Scientist: The target is a cold shock domain-containing protein from Sphingomonadales.

Target sequence: MAHGSILWFDSARGFGFIRPDMGPKDVFMHASALVDGEADPLEPGVKVEFELVQAGDGRLTAQHVLLLEKPQGRKRAARR

Starting nanobody: EVQLVESGGGLVKPGGSLRLSCAASGFTFSDDSMAWFRQAPGKEREFVSAIRTDGSTEYADSVKGRFTISRDNAKNSLYLQMNSLRAEDTAVYYCAAIPYPDGDLRDQQYVLYWGQGTLVTVSS

Modelled complex:
Amino acid sequence: MAHGSILWFDSARGFGFIRPDMGPKDVFMHASALVDGEADPLEPGVKVEFELVQAGDGRLTAQHVLLLEKPQGRKRAARR
Amino acid sequence: EVQLVESGGGLVKPGGSLRLSCAASGFTFSDDSMAWFRQAPGKEREFVSAIRTDGSTEYADSVKGRFTISRDNAKNSLYLQMNSLRAEDTAVYYCAAIPYPDGDLRDQQYVLYWGQGTLVTVSS
């Protein structure tokens, strides 16, 4: 299992990229790879754990993507 | 269903010209950067040219001054005008859609959709 953070995600189209903690290339992710279903939102910087799969043309793809909780404790976000 | 369909390839002599077209369907064409990549036999696929949603363009050094990329959002079409063709331009040319706005357009890892390609052969 690899670790990284969401680089960019288009929720309307259901795909995006993960910036991995290790390695030179970003990793493609489709919403269907999310373990717990569609987690909304997938904002840039959200930490993830995932299985890295390499396509035949060299394209790196994530499977079994799990969102990790931020180290902020349990407080609800303040308004604005 | 997303489709990118290239056309306009063929056999041409050195110094000649070709115009490639790519017809897009199944997504909002005007929202994505678009690019051409090419792959010569035995070589890795390489960047040729890209055009962003705002119309700004990029070219590989090897084609700058000879090739012109353009798009027509009303027709969901991407074009590549290729002039002063050389033998080293022989390749399959691929249309590519790149939805990630901050991605490096030269890097095929950010391509979401590929066409099937059109063959350009430059030979005497």

All structures and binding effects here are computed predictions, not measurements.

What does p.Pro101Lys/p.Val111Ala/p.Tyr113Ile, in the binder's CDR3, do?

Colleague: It greatly reduces predicted binding, so the starting design remains the parent sequence. There, binder Pro101 rests against target Trp8, binder Val111 makes a backbone hydrogen bond to target Arg59, and binder Tyr113 grazes target Arg13 and Phe15. The variant cannot be placed reliably, so the cause is unclear.

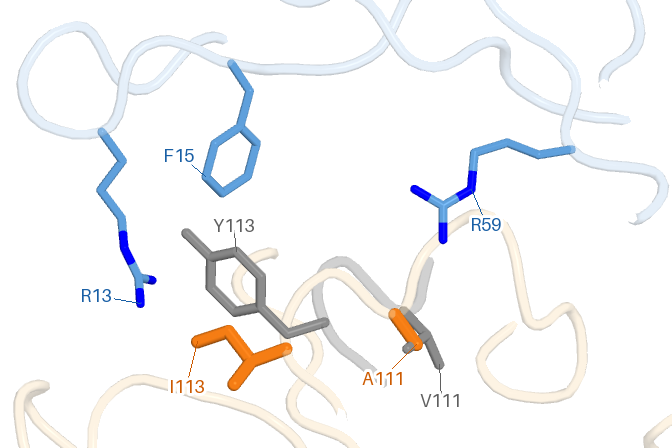
Binder p.Val111Ala/p.Tyr113Ile, with old side chains gray, new ones orange, and target Arg13, Phe15 and Arg59 blue. Each close-up shows one of several predicted models, with close polar atoms joined by dashes; the discussion ignores those that don't recur across predictions.

Scientist: What about p.Asp32Trp/p.Pro99Lys/p.Gln109Trp, spanning CDR1 and CDR3?

Colleague: By the model, it is far less likely to bind. In the parent sequence, Asp32 forms a salt bridge with target Arg13, Pro99 lies on target Trp8 and Phe15, and Gln109 leans on target Lys25 while hydrogen bonding to the target's Asp26 backbone. No dependable complex emerges, and losing any of these could matter.

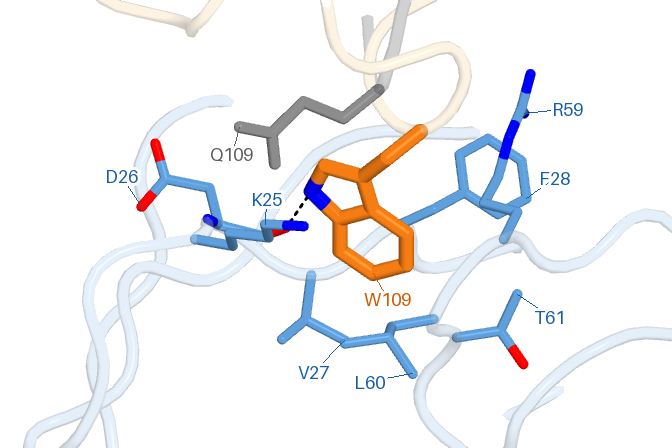
Binder p.Gln109Trp with target Lys25, Asp26, Phe28 and Arg59.

Scientist: And p.Thr28Ala/p.Pro101Ser/p.Gln109Phe?

Colleague: Predicted binding is sharply reduced, and the docking is uncertain. Binder Thr28, in CDR1, has no lasting contact to lose. Serine may cover target Trp8 less well than proline's ring, and phenylalanine lacks glutamine's hydrogen-bonding amide.

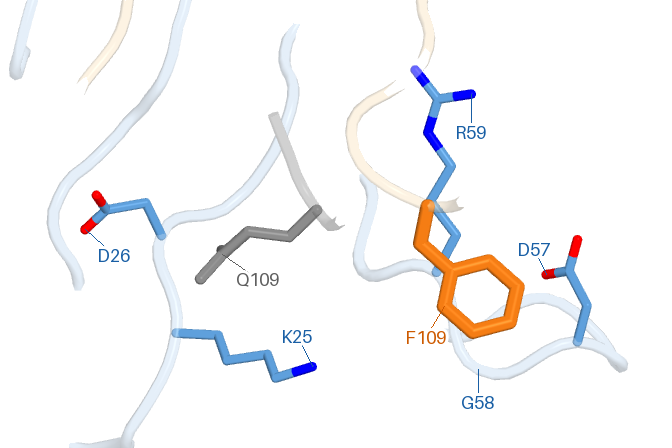
Binder p.Gln109Phe with target Lys25, Asp26 and Arg59.

Scientist: How does p.Asp32Trp/p.Gln109Asp fare?

Colleague: The model makes it much less likely to bind, with no settled position on the target. Tryptophan cannot keep the salt bridge to target Arg13. Aspartate, unlike glutamine, has no side-chain hydrogen bond donor, which might matter beside the backbone of target Asp26.

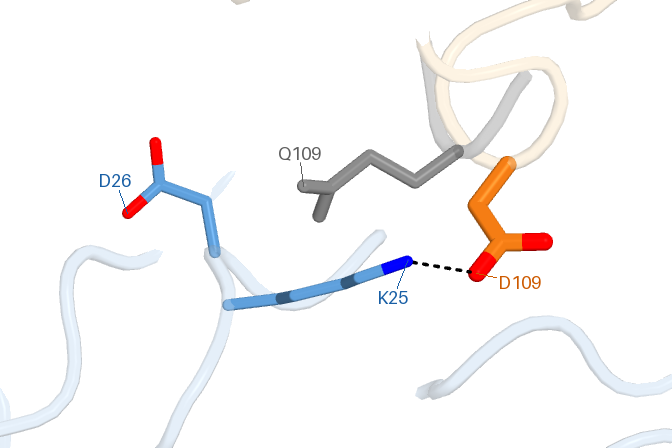
Binder p.Gln109Asp with target Lys25 and Asp26.

Scientist: What comes of p.Pro101Lys/p.Asp102Glu?

Colleague: Predicted binding is reduced. The binder gives up the proline against target Trp8 and lengthens an acid that has no stable partner. Removing proline could loosen CDR3, but the complex is too uncertain to show that.

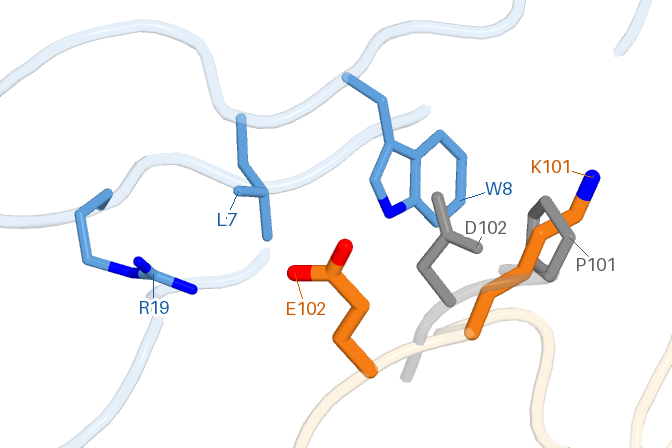
Binder p.Pro101Lys/p.Asp102Glu with target Leu7, Trp8 and Arg19.

Scientist: The next step is p.Pro101Ser/p.Leu105Pro/p.Val111Ile.

Colleague: That is far less likely to bind, by the model, and has no trustworthy placement. Binder Leu105 makes no regular contact, and binder Val111 bonds to target Arg59 through backbone atoms that isoleucine also has. Removing the proline at target Trp8 while adding another elsewhere may reshape the loop.

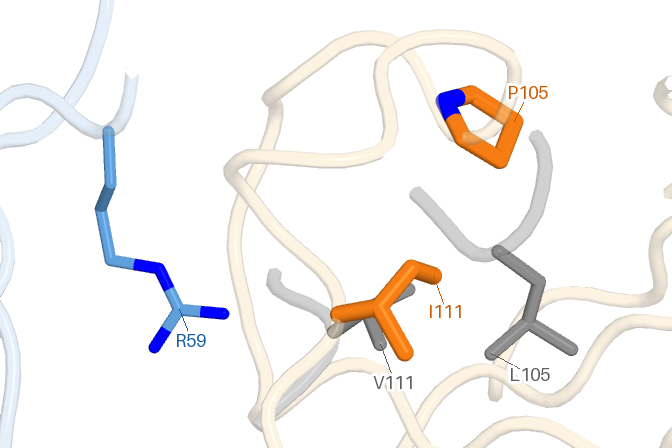
Binder p.Leu105Pro/p.Val111Ile with target Arg59.

Scientist: What happens with p.Asp32Tyr/p.Gln109Trp?

Colleague: The pair reduces predicted binding. Aromatic rings replace both the acid facing target Arg13 and the amide beside target Lys25 and Asp26. Their new contacts are unresolved, but bulk may be a poor exchange for those polar interactions.

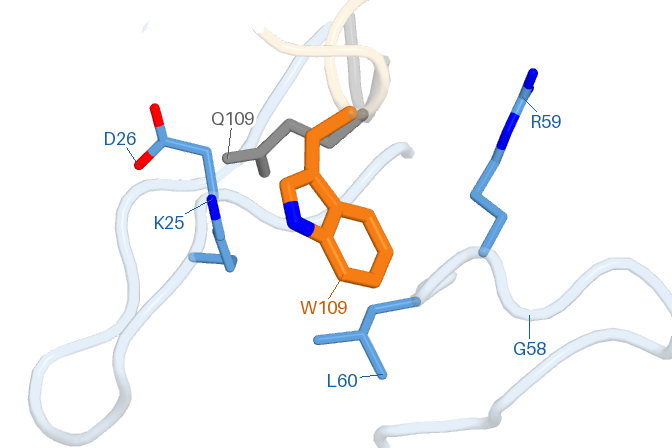
Binder p.Gln109Trp with target Lys25, Asp26, Arg59 and Leu60.

Scientist: And with p.Phe27Tyr/p.Gln109Ser?

Colleague: Predicted binding is greatly reduced, with no clear bound arrangement. Serine may be too short to replace glutamine against target Lys25 and Asp26. Binder Phe27 has no consistent target contact, though an added hydroxyl could disturb the shape of CDR1.

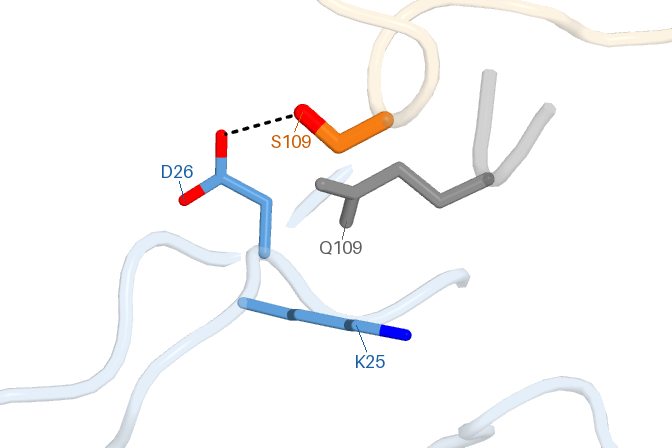
Binder p.Gln109Ser with target Lys25 and Asp26.

Scientist: How about p.Pro99Tyr/p.Pro101Ser/p.Gln109Leu?

Colleague: It is much less likely to bind, according to the model. Both binder prolines resting on target Trp8 disappear, as does the amide near target Asp26. Loop shape and hydrogen bonding could both suffer, though there is no reliable complex to inspect.

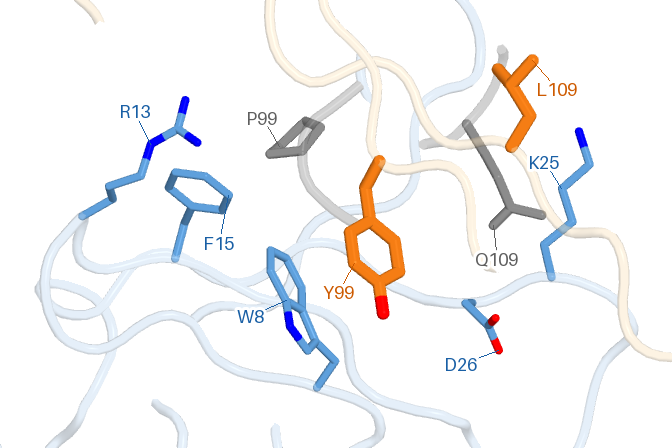
Binder p.Pro99Tyr/p.Gln109Leu, overlaid on the parent sequence's pose, with target Trp8, Phe15, Lys25 and Asp26.

Scientist: What does p.Pro101Lys/p.Gln109Asn do?

Colleague: It improves predicted binding and becomes the parent sequence. Binder Lys101 still lies against target Trp8. Binder Asn109 keeps the contact with target Lys25 and hydrogen bonds to the backbone of target Leu60 as well as Asp26. Nearby, binder Tyr100 leaves target Leu7 and Trp8 to touch and hydrogen bond with target Asp26, while binder Tyr110 now bonds to that residue's backbone instead. Binder Asp102 settles against target Leu7.

The shorter amide may suit this site, particularly as Lys101 also appears in variants with reduced predicted binding, but neither substitution is tested alone.

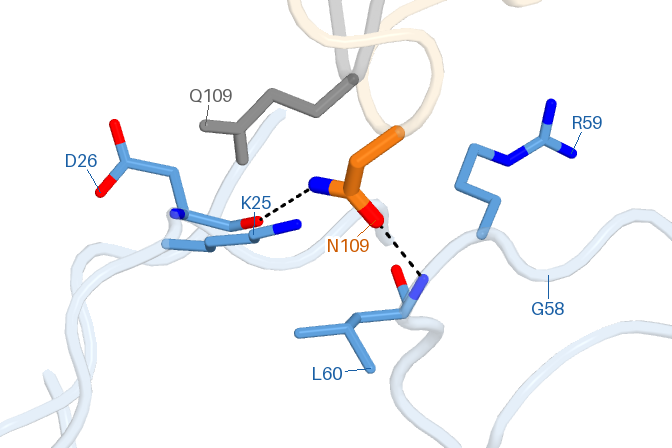
Binder p.Gln109Asn with target Lys25, Asp26 and Leu60.

Scientist: From there, what about p.Asp102Phe/p.Asp107Gln/p.Leu112Glu?

Colleague: Predicted binding is strongly reduced. In the parent sequence, Asp102 touches target Leu7 and hydrogen bonds to target Trp8, Asp107 forms a salt bridge with target Lys25, and Leu112 sits on target Phe15 and Phe28. The variant finds no convincing fit. Losing the polar bonds and putting a charge against aromatic rings are both plausible costs.

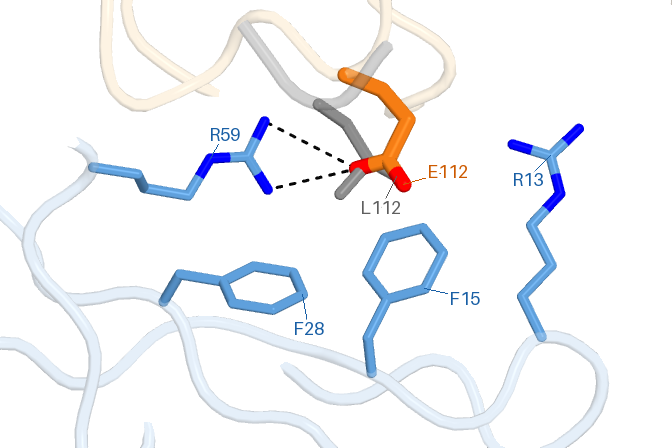
Binder p.Leu112Glu with target Arg13, Phe15, Phe28 and Arg59.

Scientist: And p.Asp32Trp/p.Tyr113Glu?

Colleague: By the model, this is far less likely to bind, and its orientation is unresolved. It removes the salt bridge to target Arg13 and the tyrosine that brushes target Arg13 and Phe15. The new glutamate apparently cannot stand in for the lost acid.

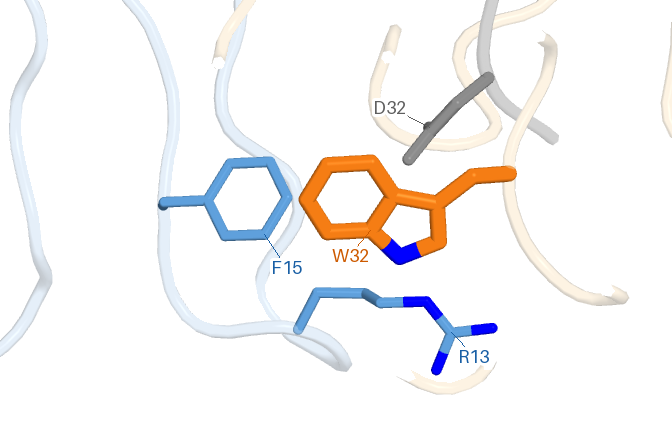
Binder p.Asp32Trp with target Arg13 and Phe15.

Scientist: The next step is p.Tyr100Val/p.Asp107Arg/p.Tyr110Phe.

Colleague: That brings a large reduction in predicted binding. Both binder tyrosines lie against target Phe17 and hydrogen bond with target Asp26, and neither replacement has a hydroxyl. Arginine also puts a positive charge where an acid pairs with target Lys25. Repulsion and lost bonds may contribute, although the new geometry is uncertain.

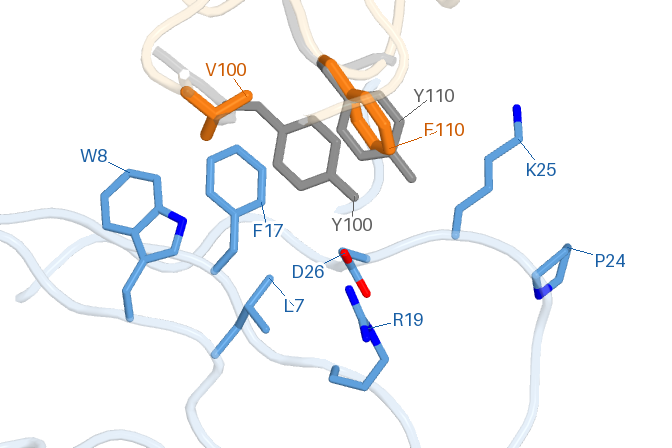
Binder p.Tyr100Val/p.Tyr110Phe, overlaid on the parent sequence's pose, with target Trp8, Phe17 and Asp26.

Scientist: How does p.Thr28Pro/p.Gln108Thr/p.Leu112Ile fare?

Colleague: It is more likely to bind, by the model, and all three substitutions enter the parent sequence. Binder Pro28 gains a contact with target Arg13, while binder position 108 still has no regular partner. Binder Ile112 reaches target Phe17 as well as Phe15 and Phe28, though it lacks leucine's backbone hydrogen bond to target Arg59. Binder Tyr100 returns to target Leu7 and Trp8 as binder Asp102 lets go of them.

Isoleucine branches closer to the backbone, which may fit this aromatic patch better, but the proline or threonine could also contribute.

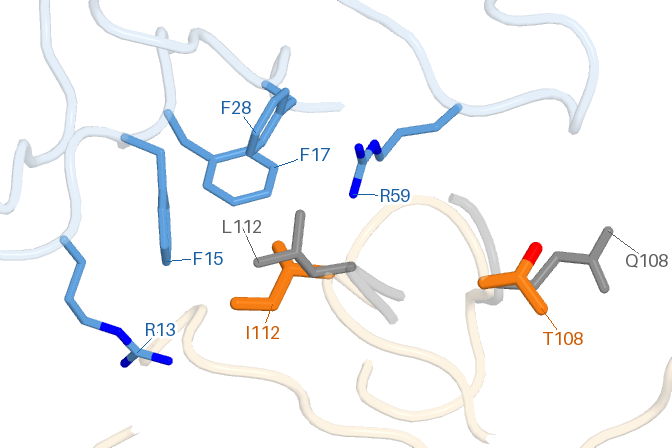
Binder p.Gln108Thr/p.Leu112Ile with target Phe15, Phe17 and Phe28.

Scientist: What comes of p.Tyr110His/p.Tyr113Leu?

Colleague: Predicted binding is greatly reduced. Binder His110 still touches target Phe17 and hydrogen bonds to target Asp26, but no longer nestles against that aspartate. Binder Leu113 loses tyrosine's faint contact with target Arg13 and Phe15. The unchanged binder Tyr100 also loses target Phe17 and Asp26, hydrogen bond included, which suggests that these loop residues position one another.

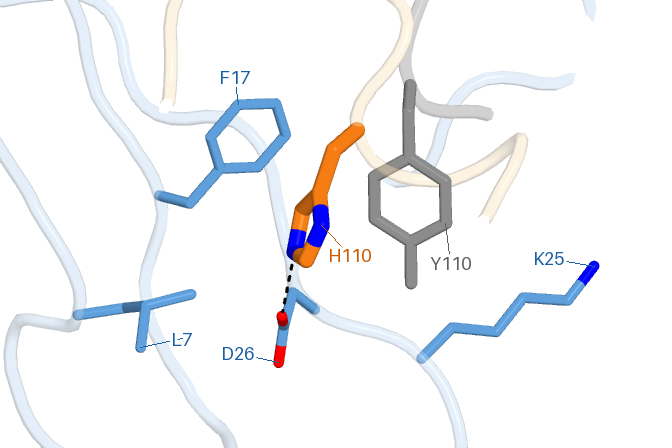
Binder p.Tyr110His with target Leu7, Phe17, Lys25 and Asp26.

Scientist: What about p.Pro28Tyr/p.Ile112Asp?

Colleague: The model finds it much less likely to bind and cannot dock it with confidence. A bulky ring replaces the proline against target Arg13, and a charge replaces the isoleucine on the target's phenylalanines. As with glutamate at this position, an acid would probably shed water there with little in return.

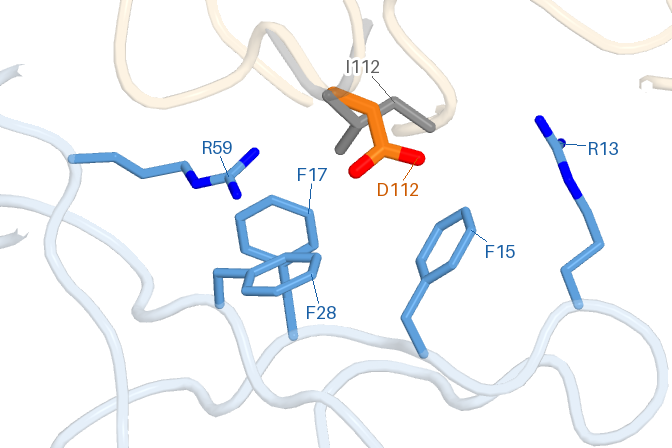
Binder p.Ile112Asp, overlaid on the parent sequence's pose, with target Phe15, Phe17 and Phe28.

Scientist: And p.Phe27Ile/p.Asp32Glu/p.Ile112Leu?

Colleague: Predicted binding is sharply reduced. Binder Glu32 preserves the salt bridge to target Arg13, while binder Ile27 loses a glancing contact with it. Binder Leu112 keeps target Phe15 and Phe28 but misses Phe17. Binder Tyr100 comes off target Leu7 and Trp8, and binder Lys101 takes up contact with that tryptophan. This fits a preference for isoleucine at 112, but these modest shifts do not fully explain so large a drop.

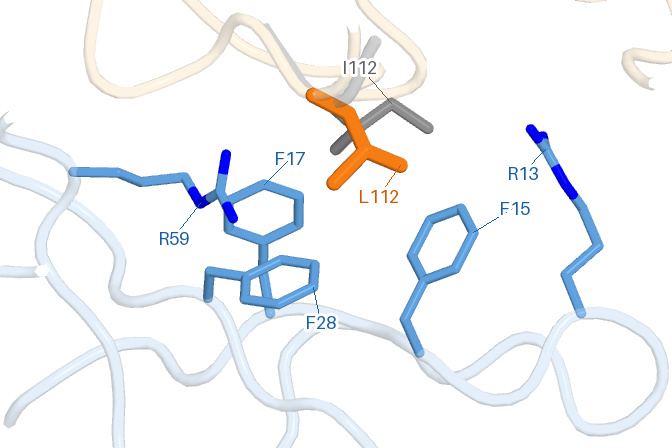
Binder p.Ile112Leu with target Phe15, Phe17 and Phe28.

Scientist: Which design comes out best overall?

Colleague: The one carrying p.Thr28Pro/p.Pro101Lys/p.Gln108Thr/p.Gln109Asn/p.Leu112Ile. By the model, it is far more likely to bind than the starting nanobody, and its interface is predicted with moderate confidence.

Final sequence: EVQLVESGGGLVKPGGSLRLSCAASGFPFSDDSMAWFRQAPGKEREFVSAIRTDGSTEYADSVKGRFTISRDNAKNSLYLQMNSLRAEDTAVYYCAAIPYKDGDLRDTNYVIYWGQGTLVTVSS

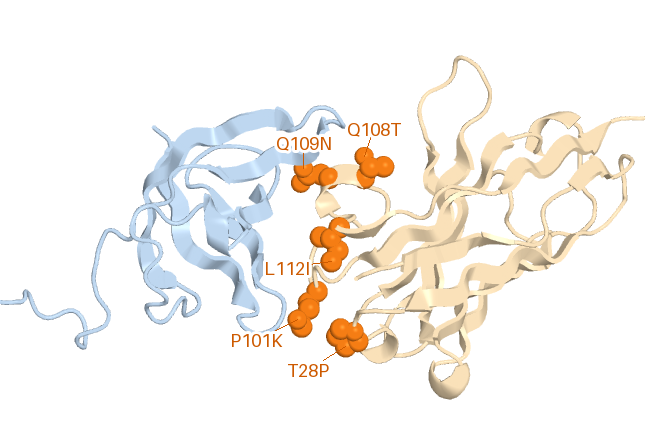
The whole final complex, with the target pale blue, the binder pale orange, and side chains that differ from the start as orange spheres.

Scientist: So what does this target want from a binder?

Colleague: The predictions favor a CDR3 that covers the aromatic face of the target's strands with rings and nonpolar side chains. Binder Pro99 lies on target Trp8 and Phe15, and binder Ile112 on target Phe15, Phe17 and Phe28. Binder Tyr100 and Tyr110 both meet target Phe17 and hydrogen bond with target Asp26, and the former also covers target Leu7 and Trp8.

Around that face, they favor acids opposite the basic loop residues: binder Asp32 for target Arg13, with binder Pro28 alongside, and binder Asp107 for target Lys25. A short amide residue, binder Asn109, links the target backbone at Asp26 and Leu60, while binder Val111 offers its own backbone to target Arg59.

They disfavor variants with an acid at binder position 112, an aromatic at 32, anything tried at 109 other than an amide, or replacements for binder Pro99, Tyr100 or Tyr110. Every step combines substitutions, so each preference is an inference from groups of changes.